Changing an antibody against ribose 5-phosphate isomerase

The target is ribose 5-phosphate isomerase from Clostridium: MFIKNDYEKIIEAICAIKGIREEELVKILEDKNCRYLMFFLMKKYNCLDVNRLNEDFYIKNKRIVTYGIKKAEEKLLINRDFRAMYFKTQKIIEQMK

The starting antibody Fv, numbered sequentially along each chain: VH: DVQLQESGPSLVKPSQTLSLTCSVTGDSTSSNRRSWIRKFPGNRLEYMGYVGFDGSAYYNPSLKSRISITRDTSKNQYYLDLNSVTTEDTATYYCANFRLSYWGQGTLVTVSA VL: DIVLTQSPATLSVTPGNSVSLSCRASQSVSFILHWYQQKSHESPRLLIKAASDLESGIPSRFSGSGSGTDFTLSINSVETEDFGMYFCQQNFSGPSTFGGGTKLEIK

A model of the two together, with the target as the first chain:
Amino acid sequence: MFIKNDYEKIIEAICAIKGIREEELVKILEDKNCRYLMFFLMKKYNCLDVNRLNEDFYIKNKRIVTYGIKKAEEKLLINRDFRAMYFKTQKIIEQMK
Amino acid sequence: DVQLQESGPSLVKPSQTLSLTCSVTGDSTSSNRRSWIRKFPGNRLEYMGYVGFDGSAYYNPSLKSRISITRDTSKNQYYLDLNSVTTEDTATYYCANFRLSYWGQGTLVTVSA
Amino acid sequence: DIVLTQSPATLSVTPGNSVSLSCRASQSVSFILHWYQQKSHESPRLLIKAASDLESGIPSRFSGSGSGTDFTLSINSVETEDFGMYFCQQNFSGPSTFGGGTKLEIK
Repeated sequence: MFIKNDYEKIIEAICAIKGIREEELVKILEDKNCRYLMFFLMKKYNCLDVNRLNEDFYIKNKRIVTYGIKKAEEKLLINRDFRAMYFKTQKIIEQMK
Repeated sequence: DVQLQESGPSLVKPSQTLSLTCSVTGDSTSSNRRSWIRKFPGNRLEYMGYVGFDGSAYYNPSLKSRISITRDTSKNQYYLDLNSVTTEDTATYYCANFRLSYWGQGTLVTVSA
Repeated sequence: DIVLTQSPATLSVTPGNSVSLSCRASQSVSFILHWYQQKSHESPRLLIKAASDLESGIPSRFSGSGSGTDFTLSINSVETEDFGMYFCQQNFSGPSTFGGGTKLEIK
């Protein structure tokens, strides 16, 4: 049985929006807003997994994740471009099965 | 916890298809992304590609026309098919997780007439 | 493809001495460079991920440094169990590639 989990859906959606090929997913880290959005969506969809983030993105410091979530929450309130990226990404995630 | 084991023939004739199976046992929090890597005589390693969560695959461009990486989720098995082999495909073949932190034991495949 | 050049090709060392192994990338790979050890008849073993992050279970005498194009694996006070092959690997851009390896052998 093949089931795509929310963790992977979030990564794929961000890659699709930013034109990052899936095999180069580590390039999400090059854009701070993509990184913040990724962490926020993983928290929202209850799939935040620090071990997987270390495996896939080499992130070892949990404070980086916590900081990124806080920055995303702030940007959702005050930054129109960040909100647009969030809603576009969420739409793509919801269309995945 | 997670164990990877390669299996398949150890001898393949030129022009045939090399077919290997990676069997995965144990519980894992990793994604279902599995990689194939080979090591040639002379200690040269080559990343071959991986199969992802939805069954789509990424292939090293050097192998693109000859390689297929697939899976059977009911058996928790991952497969490598390499078409039209030559003696230059003689190598030890490994399966591994996506980040290459867990490797199988490897299986030597010799391509010889 | 990004070419990783490892030097020296062979490094002879007396146990107890310290060594450094070099990996140089043909273009920047940021910090996305990893180090592996492979002993005879064994599978590769991840030592260092992301230039400097020691993998769980790896002795602290191993350390990594560098970023961009120049990377170093250091082994303080080499032990007899450390002899074997060492490879660097990038998965930052293009197909993932490995260096040609450094053989660490007893002097």

All structures and binding changes here are computed predictions, and none was checked by measurement.

The first step combined heavy-chain R33Y and R99Y with light-chain S93E. R33 had formed a salt bridge with target D56, R99 had contacted target N54 and E55, and S93 had hydrogen-bonded to target K27. Predicted affinity fell, so the starting design remained the reference, the best design so far. The variant could not be placed on the target reliably, but removing positive charge and adding negative charge plausibly suited this acidic surface poorly.

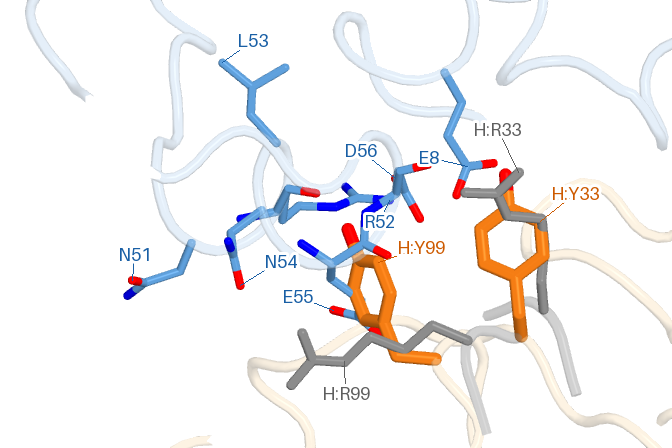
Heavy-chain R99Y and R33Y laid onto the earlier pose near target E8, N54, E55 and D56, with old side chains gray, new ones orange and target residues blue. Only one of the repeated predictions is pictured each time, with dashes for its possible hydrogen bonds; only those that persist from model to model count as bonds in the text.

Step two tried light-chain S93T alone, at the CDR-L3 serine bonded to target K27. The mutation was computed to be favorable and entered the reference. Threonine kept the hydrogen bond, so the contacts do not explain the gain, though its branched side chain may have steadied the loop.

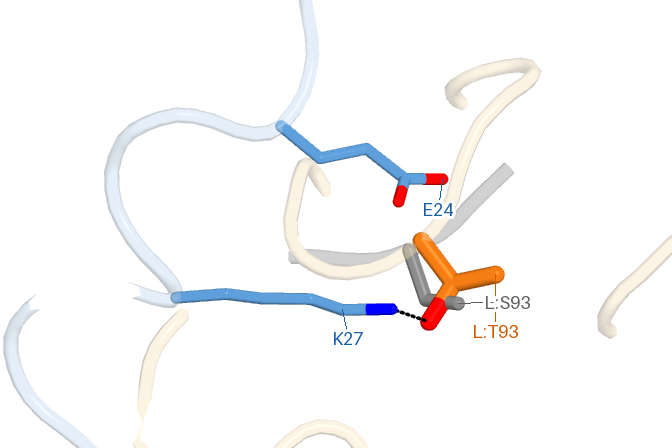
Light-chain S93T with target E24 and K27.

Next came heavy-chain F53Y and light-chain S30R. F53 had rested against target E8, while S30 had no consistent partner. Predicted affinity rose, and both were kept. Y53 lay against target Y7 and E8 and hydrogen-bonded to target D56, and R30 formed a salt bridge with target E30. Either could have helped, since each offered a hydrogen-bond donor to an acidic side chain.

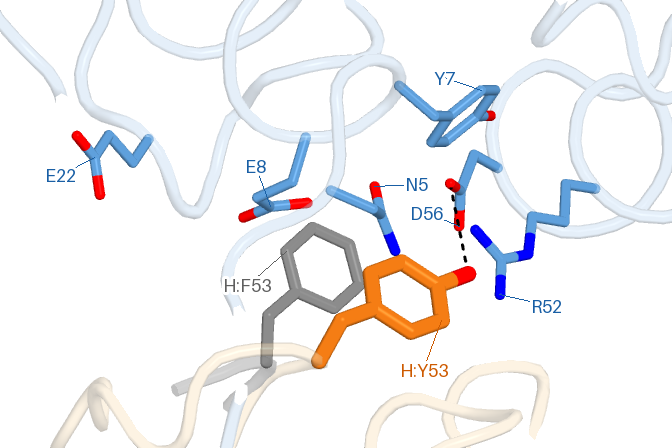
Heavy-chain F53Y with target Y7, E8 and D56.

Step four paired heavy-chain F98W with light-chain F92Y. F98 had only grazed target L25, E55 and D56, whereas F92 had leaned on target K27 and E30. The pair was predicted to be harmless but no improvement, and was left out. W98 stayed at the fringe of the interface. Y92 added a hydrogen bond to target E30, perhaps worth little if it merely replaced one to water.

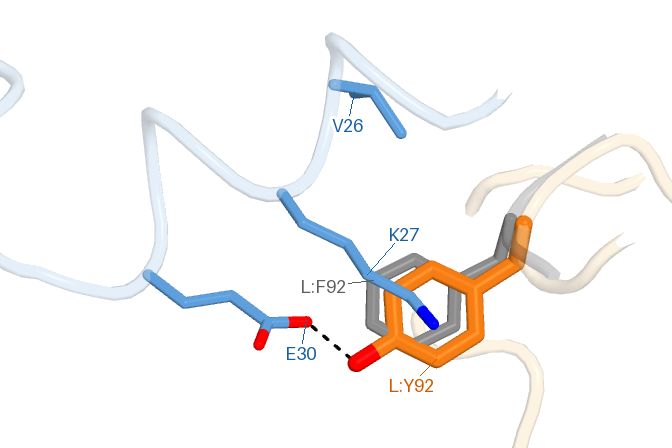
Light-chain F92Y with target V26, K27 and E30.

Step five made light-chain I32L, in CDR-L1, where isoleucine had sat against target V26 and Y58. Predicted affinity dropped sharply, and isoleucine stayed. Leucine touched the same residues, while nearby light-chain K49 and N91 gained contacts with target Y58 and light-chain T93 lost its bond to target K27. These shifts hardly explain so large a loss. The site may need isoleucine's shape, which branches closer to the backbone.

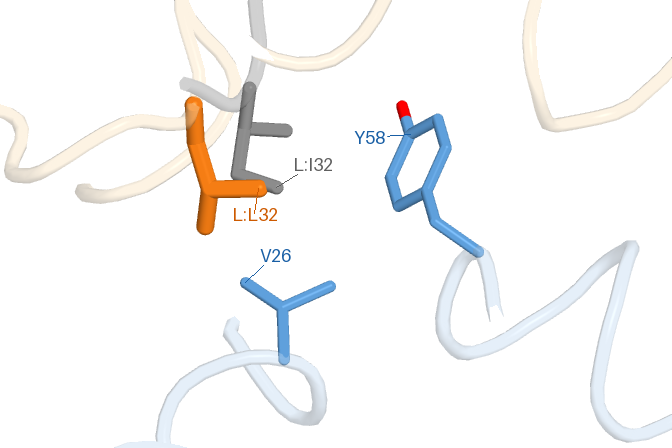
Light-chain I32L with target V26 and Y58.

Step six brought together heavy-chain G52S and Y53L and light-chain G94A. G52 had no stable contact, Y53 had engaged target Y7, E8 and D56, and G94 had hydrogen-bonded to target E24 through its backbone. The set was predicted to be helpful and was carried forward. S52 found no partner and L53 only brushed target F2, but A94 kept the backbone bond and nestled against target E23 and E24. Heavy-chain S31 and R33 also gained contacts with target E55 and L25, respectively. The credit cannot be divided, but the tyrosine's contacts were evidently dispensable here.

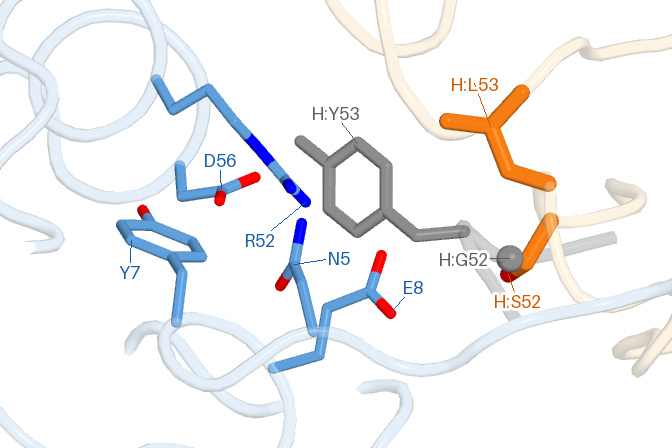
Heavy-chain Y53L and G52S with target Y7, E8 and D56.

Step seven tested heavy-chain L53F and Y58L, both in CDR-H2. L53 had skimmed target F2, and Y58 had lain against target E23. The combination was computed to be strongly unfavorable and was dropped. F53 reached target E8 and L58 touched target E22 and E23, but the contacts just gained by heavy-chain S31 and R33 disappeared. Leucine may have been a poor substitute for a flat ring against the glutamate, although neither mutation was tested alone.

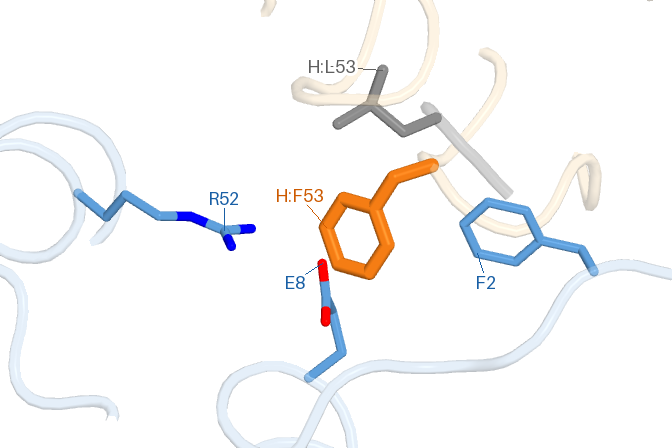
Heavy-chain L53F with target F2, E8 and R52.

In step eight, heavy-chain Y50V accompanied light-chain A50E. The tyrosine had pressed against target E23 and the alanine against target Y58. Predicted affinity was much lower, leaving the reference unchanged. E50 still touched target Y58 and added a salt bridge to target K60, while V50 lost steady contact with the target. Shrinking the tyrosine probably left a gap, and putting a charge beside the target's ring may also have been costly.

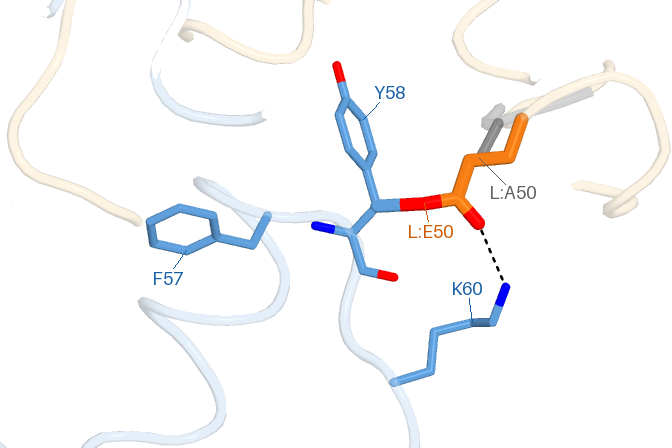
Light-chain A50E with target F57, Y58 and K60.

Step nine introduced heavy-chain Y58K and light-chain A94N. Both old residues had packed against target E23, and A94 had also held target E24. The mutations were predicted to be very harmful, and neither was kept. K58 formed salt bridges with target E22 and E23, but N94 lost the backbone bond to target E24, and light-chain F92 and T93 lost contacts with target E30 and K27, respectively. A flexible lysine's charge pairing apparently could not replace the close fit of the ring and the small alanine.

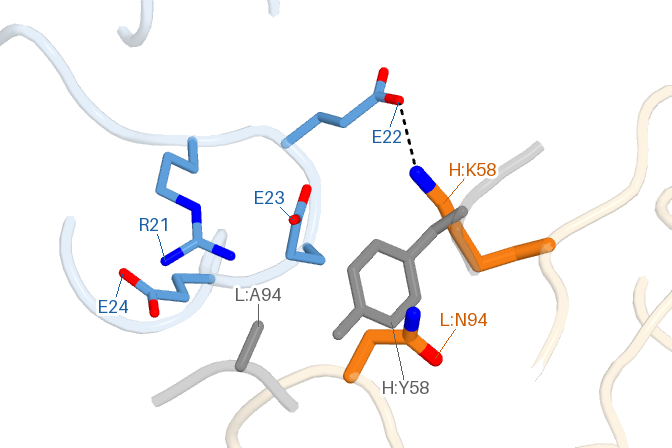
Light-chain A94N and heavy-chain Y58K with target R21, E22, E23 and E24.

Step ten revisited heavy-chain F98W, now with light-chain F31N. F98 had lightly touched target E55, and F31 had grazed target L29 and Y58. Predicted affinity was higher, and both joined the reference. W98 made only glancing contacts with target E23, E55 and D56, and N31 made no lasting ones, so the contacts leave the gain unexplained. Replacing a little-used hydrophobic ring with a polar side chain may have contributed.

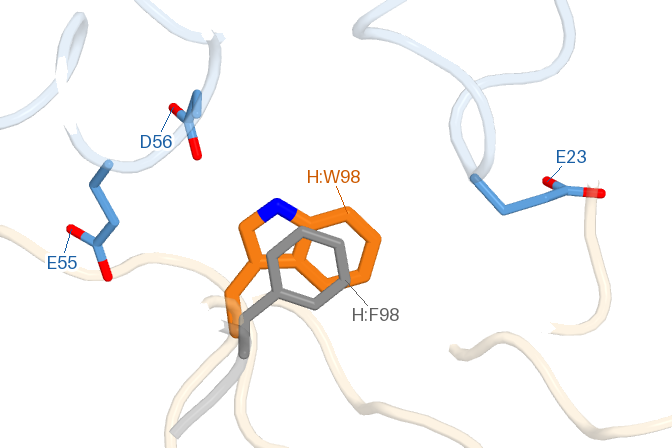
Heavy-chain F98W with target E23, E55 and D56.

Step eleven made heavy-chain G55V and W98R. Both old residues had been marginal, G55 near target F2 and W98 near target E23, E55 and D56. The pair was computed to be unfavorable and was discarded. V55 packed against target F2 and R98 formed a salt bridge with target D56. Despite these gains, valine may have strained a turn suited to glycine, or the ring at 98 may have supported CDR-H3.

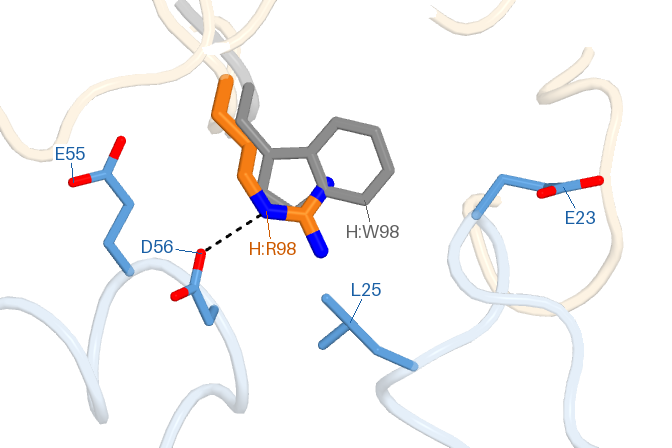
Heavy-chain W98R with target E23, L25, E55 and D56.

Step twelve changed neighbors in CDR-L3, with light-chain N91S and F92Y. N91 had made faint contact with target V26 and Y58, and F92 had lain along target K27 and E30. Predicted affinity rose, making this the new reference. S91 only brushed target Y58, and Y92 again hydrogen-bonded to target E30. Heavy-chain W98 now packed against target L25, and heavy-chain R99 traded its bond to target N54 for one to the backbone of target E55. The smaller serine may have let the interface settle differently.

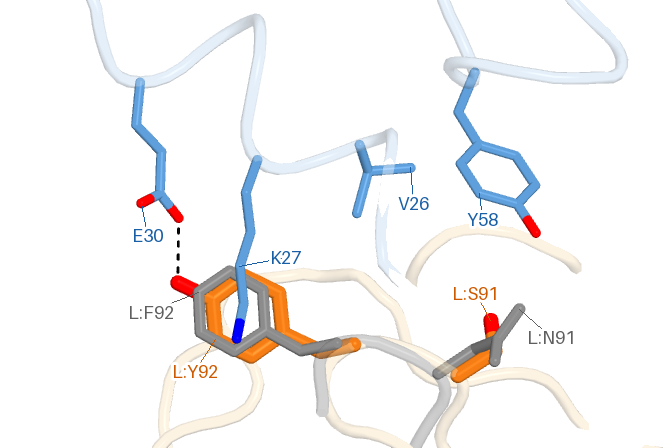
Light-chain F92Y and N91S with target V26, K27, E30 and Y58.

Step thirteen tried light-chain R30T and A50G. R30 had been salt-bridged to target E30, and A50 had rested on target Y58. Predicted affinity fell, so both old residues stayed. T30 scarcely reached target E30, and G50 had no steady contact. The lost charge pair, the lost methyl group or both could account for the decline.

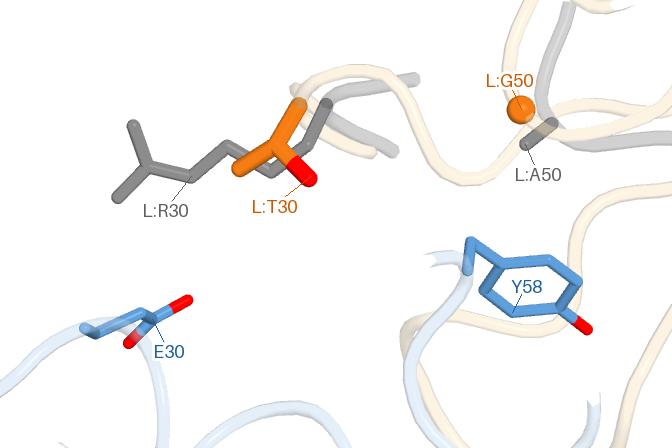
Light-chain R30T and A50G with target E30 and Y58.

Step fourteen was light-chain Y92F alone, removing the hydroxyl that had bonded to target E30. Predicted affinity was essentially unchanged, and the reference kept tyrosine. F92 still lay along target K27 and E30, and light-chain T93 regained its bond to target K27. The hydroxyl therefore seemed optional, which points to N91S as the source of the gain in step twelve.

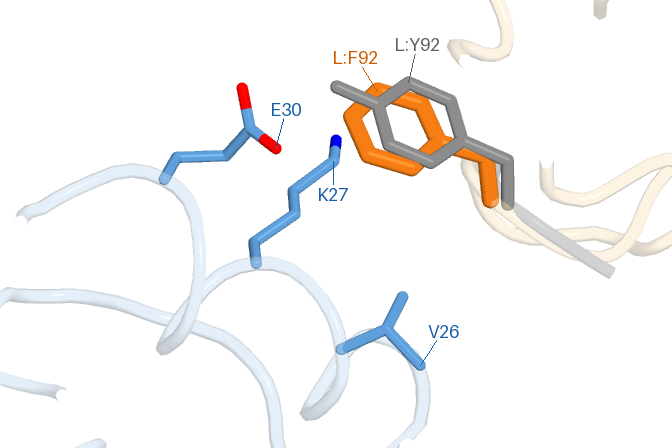
Light-chain Y92F with target V26, K27 and E30.

Step fifteen combined heavy-chain L53F with light-chain K49V and D53S. L53 had grazed target F2, framework residue K49 had contacted target N54 and Y58, and D53 had formed a salt bridge with target K60. The set was computed to be about neutral and was not adopted. F53 packed against target K4 and E8, V49 still touched target Y58, and S53 hydrogen-bonded to target K60. Heavy-chain R33 gained salt bridges with target E8 and D56, so gains may have offset losses. Tolerance of F53 here also makes Y58L the likelier cause of the drop in step seven.

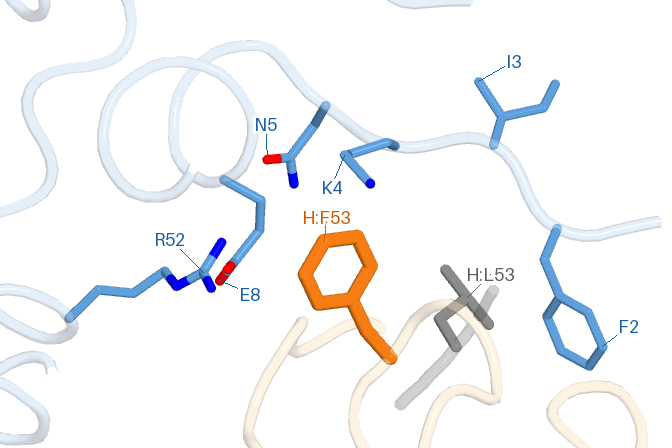
Heavy-chain L53F with target F2, K4 and E8.

The best design overall came from step twelve, with a confidently modelled interface and much higher predicted affinity than the start. It carried heavy-chain G52S, F53L and F98W, and light-chain S30R, F31N, N91S, F92Y, S93T and G94A.

Its sequence: VH: DVQLQESGPSLVKPSQTLSLTCSVTGDSTSSNRRSWIRKFPGNRLEYMGYVSLDGSAYYNPSLKSRISITRDTSKNQYYLDLNSVTTEDTATYYCANWRLSYWGQGTLVTVSA VL: DIVLTQSPATLSVTPGNSVSLSCRASQSVRNILHWYQQKSHESPRLLIKAASDLESGIPSRFSGSGSGTDFTLSINSVETEDFGMYFCQQSYTAPSTFGGGTKLEIK

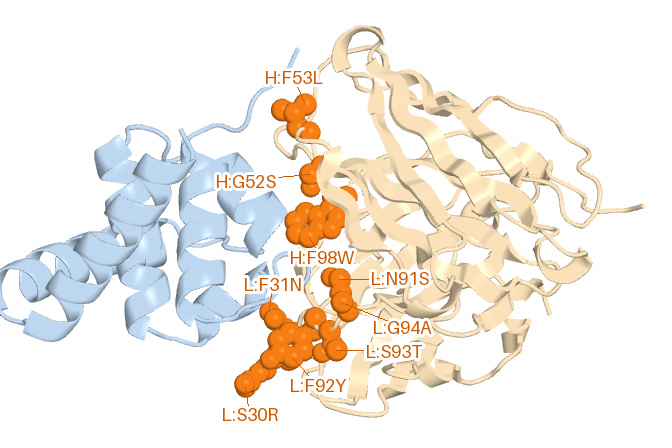
The whole final complex, with the target pale blue, the binder pale orange and side chains that differ from the start as orange spheres.

For this target, the predictions favor a close fit around two spots. Target Y58 is surrounded by light-chain I32, H34, K49 and A50 and heavy-chain R99, with isoleucine strongly preferred to leucine at 32 and alanine the safest choice tried at 50. Target E23 and E24 appear to want tyrosine rings at heavy-chain 50 and 58 and a small residue at light-chain 94 that preserves the backbone hydrogen bond. Nearby, the models favor light-chain S91 and T93, with either phenylalanine or tyrosine at 92.

The predictions also support keeping arginines at heavy-chain 33 and 99 and light-chain 30, facing acidic parts of the target, though none was tested alone. Heavy-chain D54 and light-chain D53 pair with target K4 and K60, but the latter pairing appears replaceable, and heavy-chain 53 seems permissive. Above all, the predictions argue against trading well-fitted side chains for extra charge pairs, since several variants gained salt bridges and still had lower predicted affinity.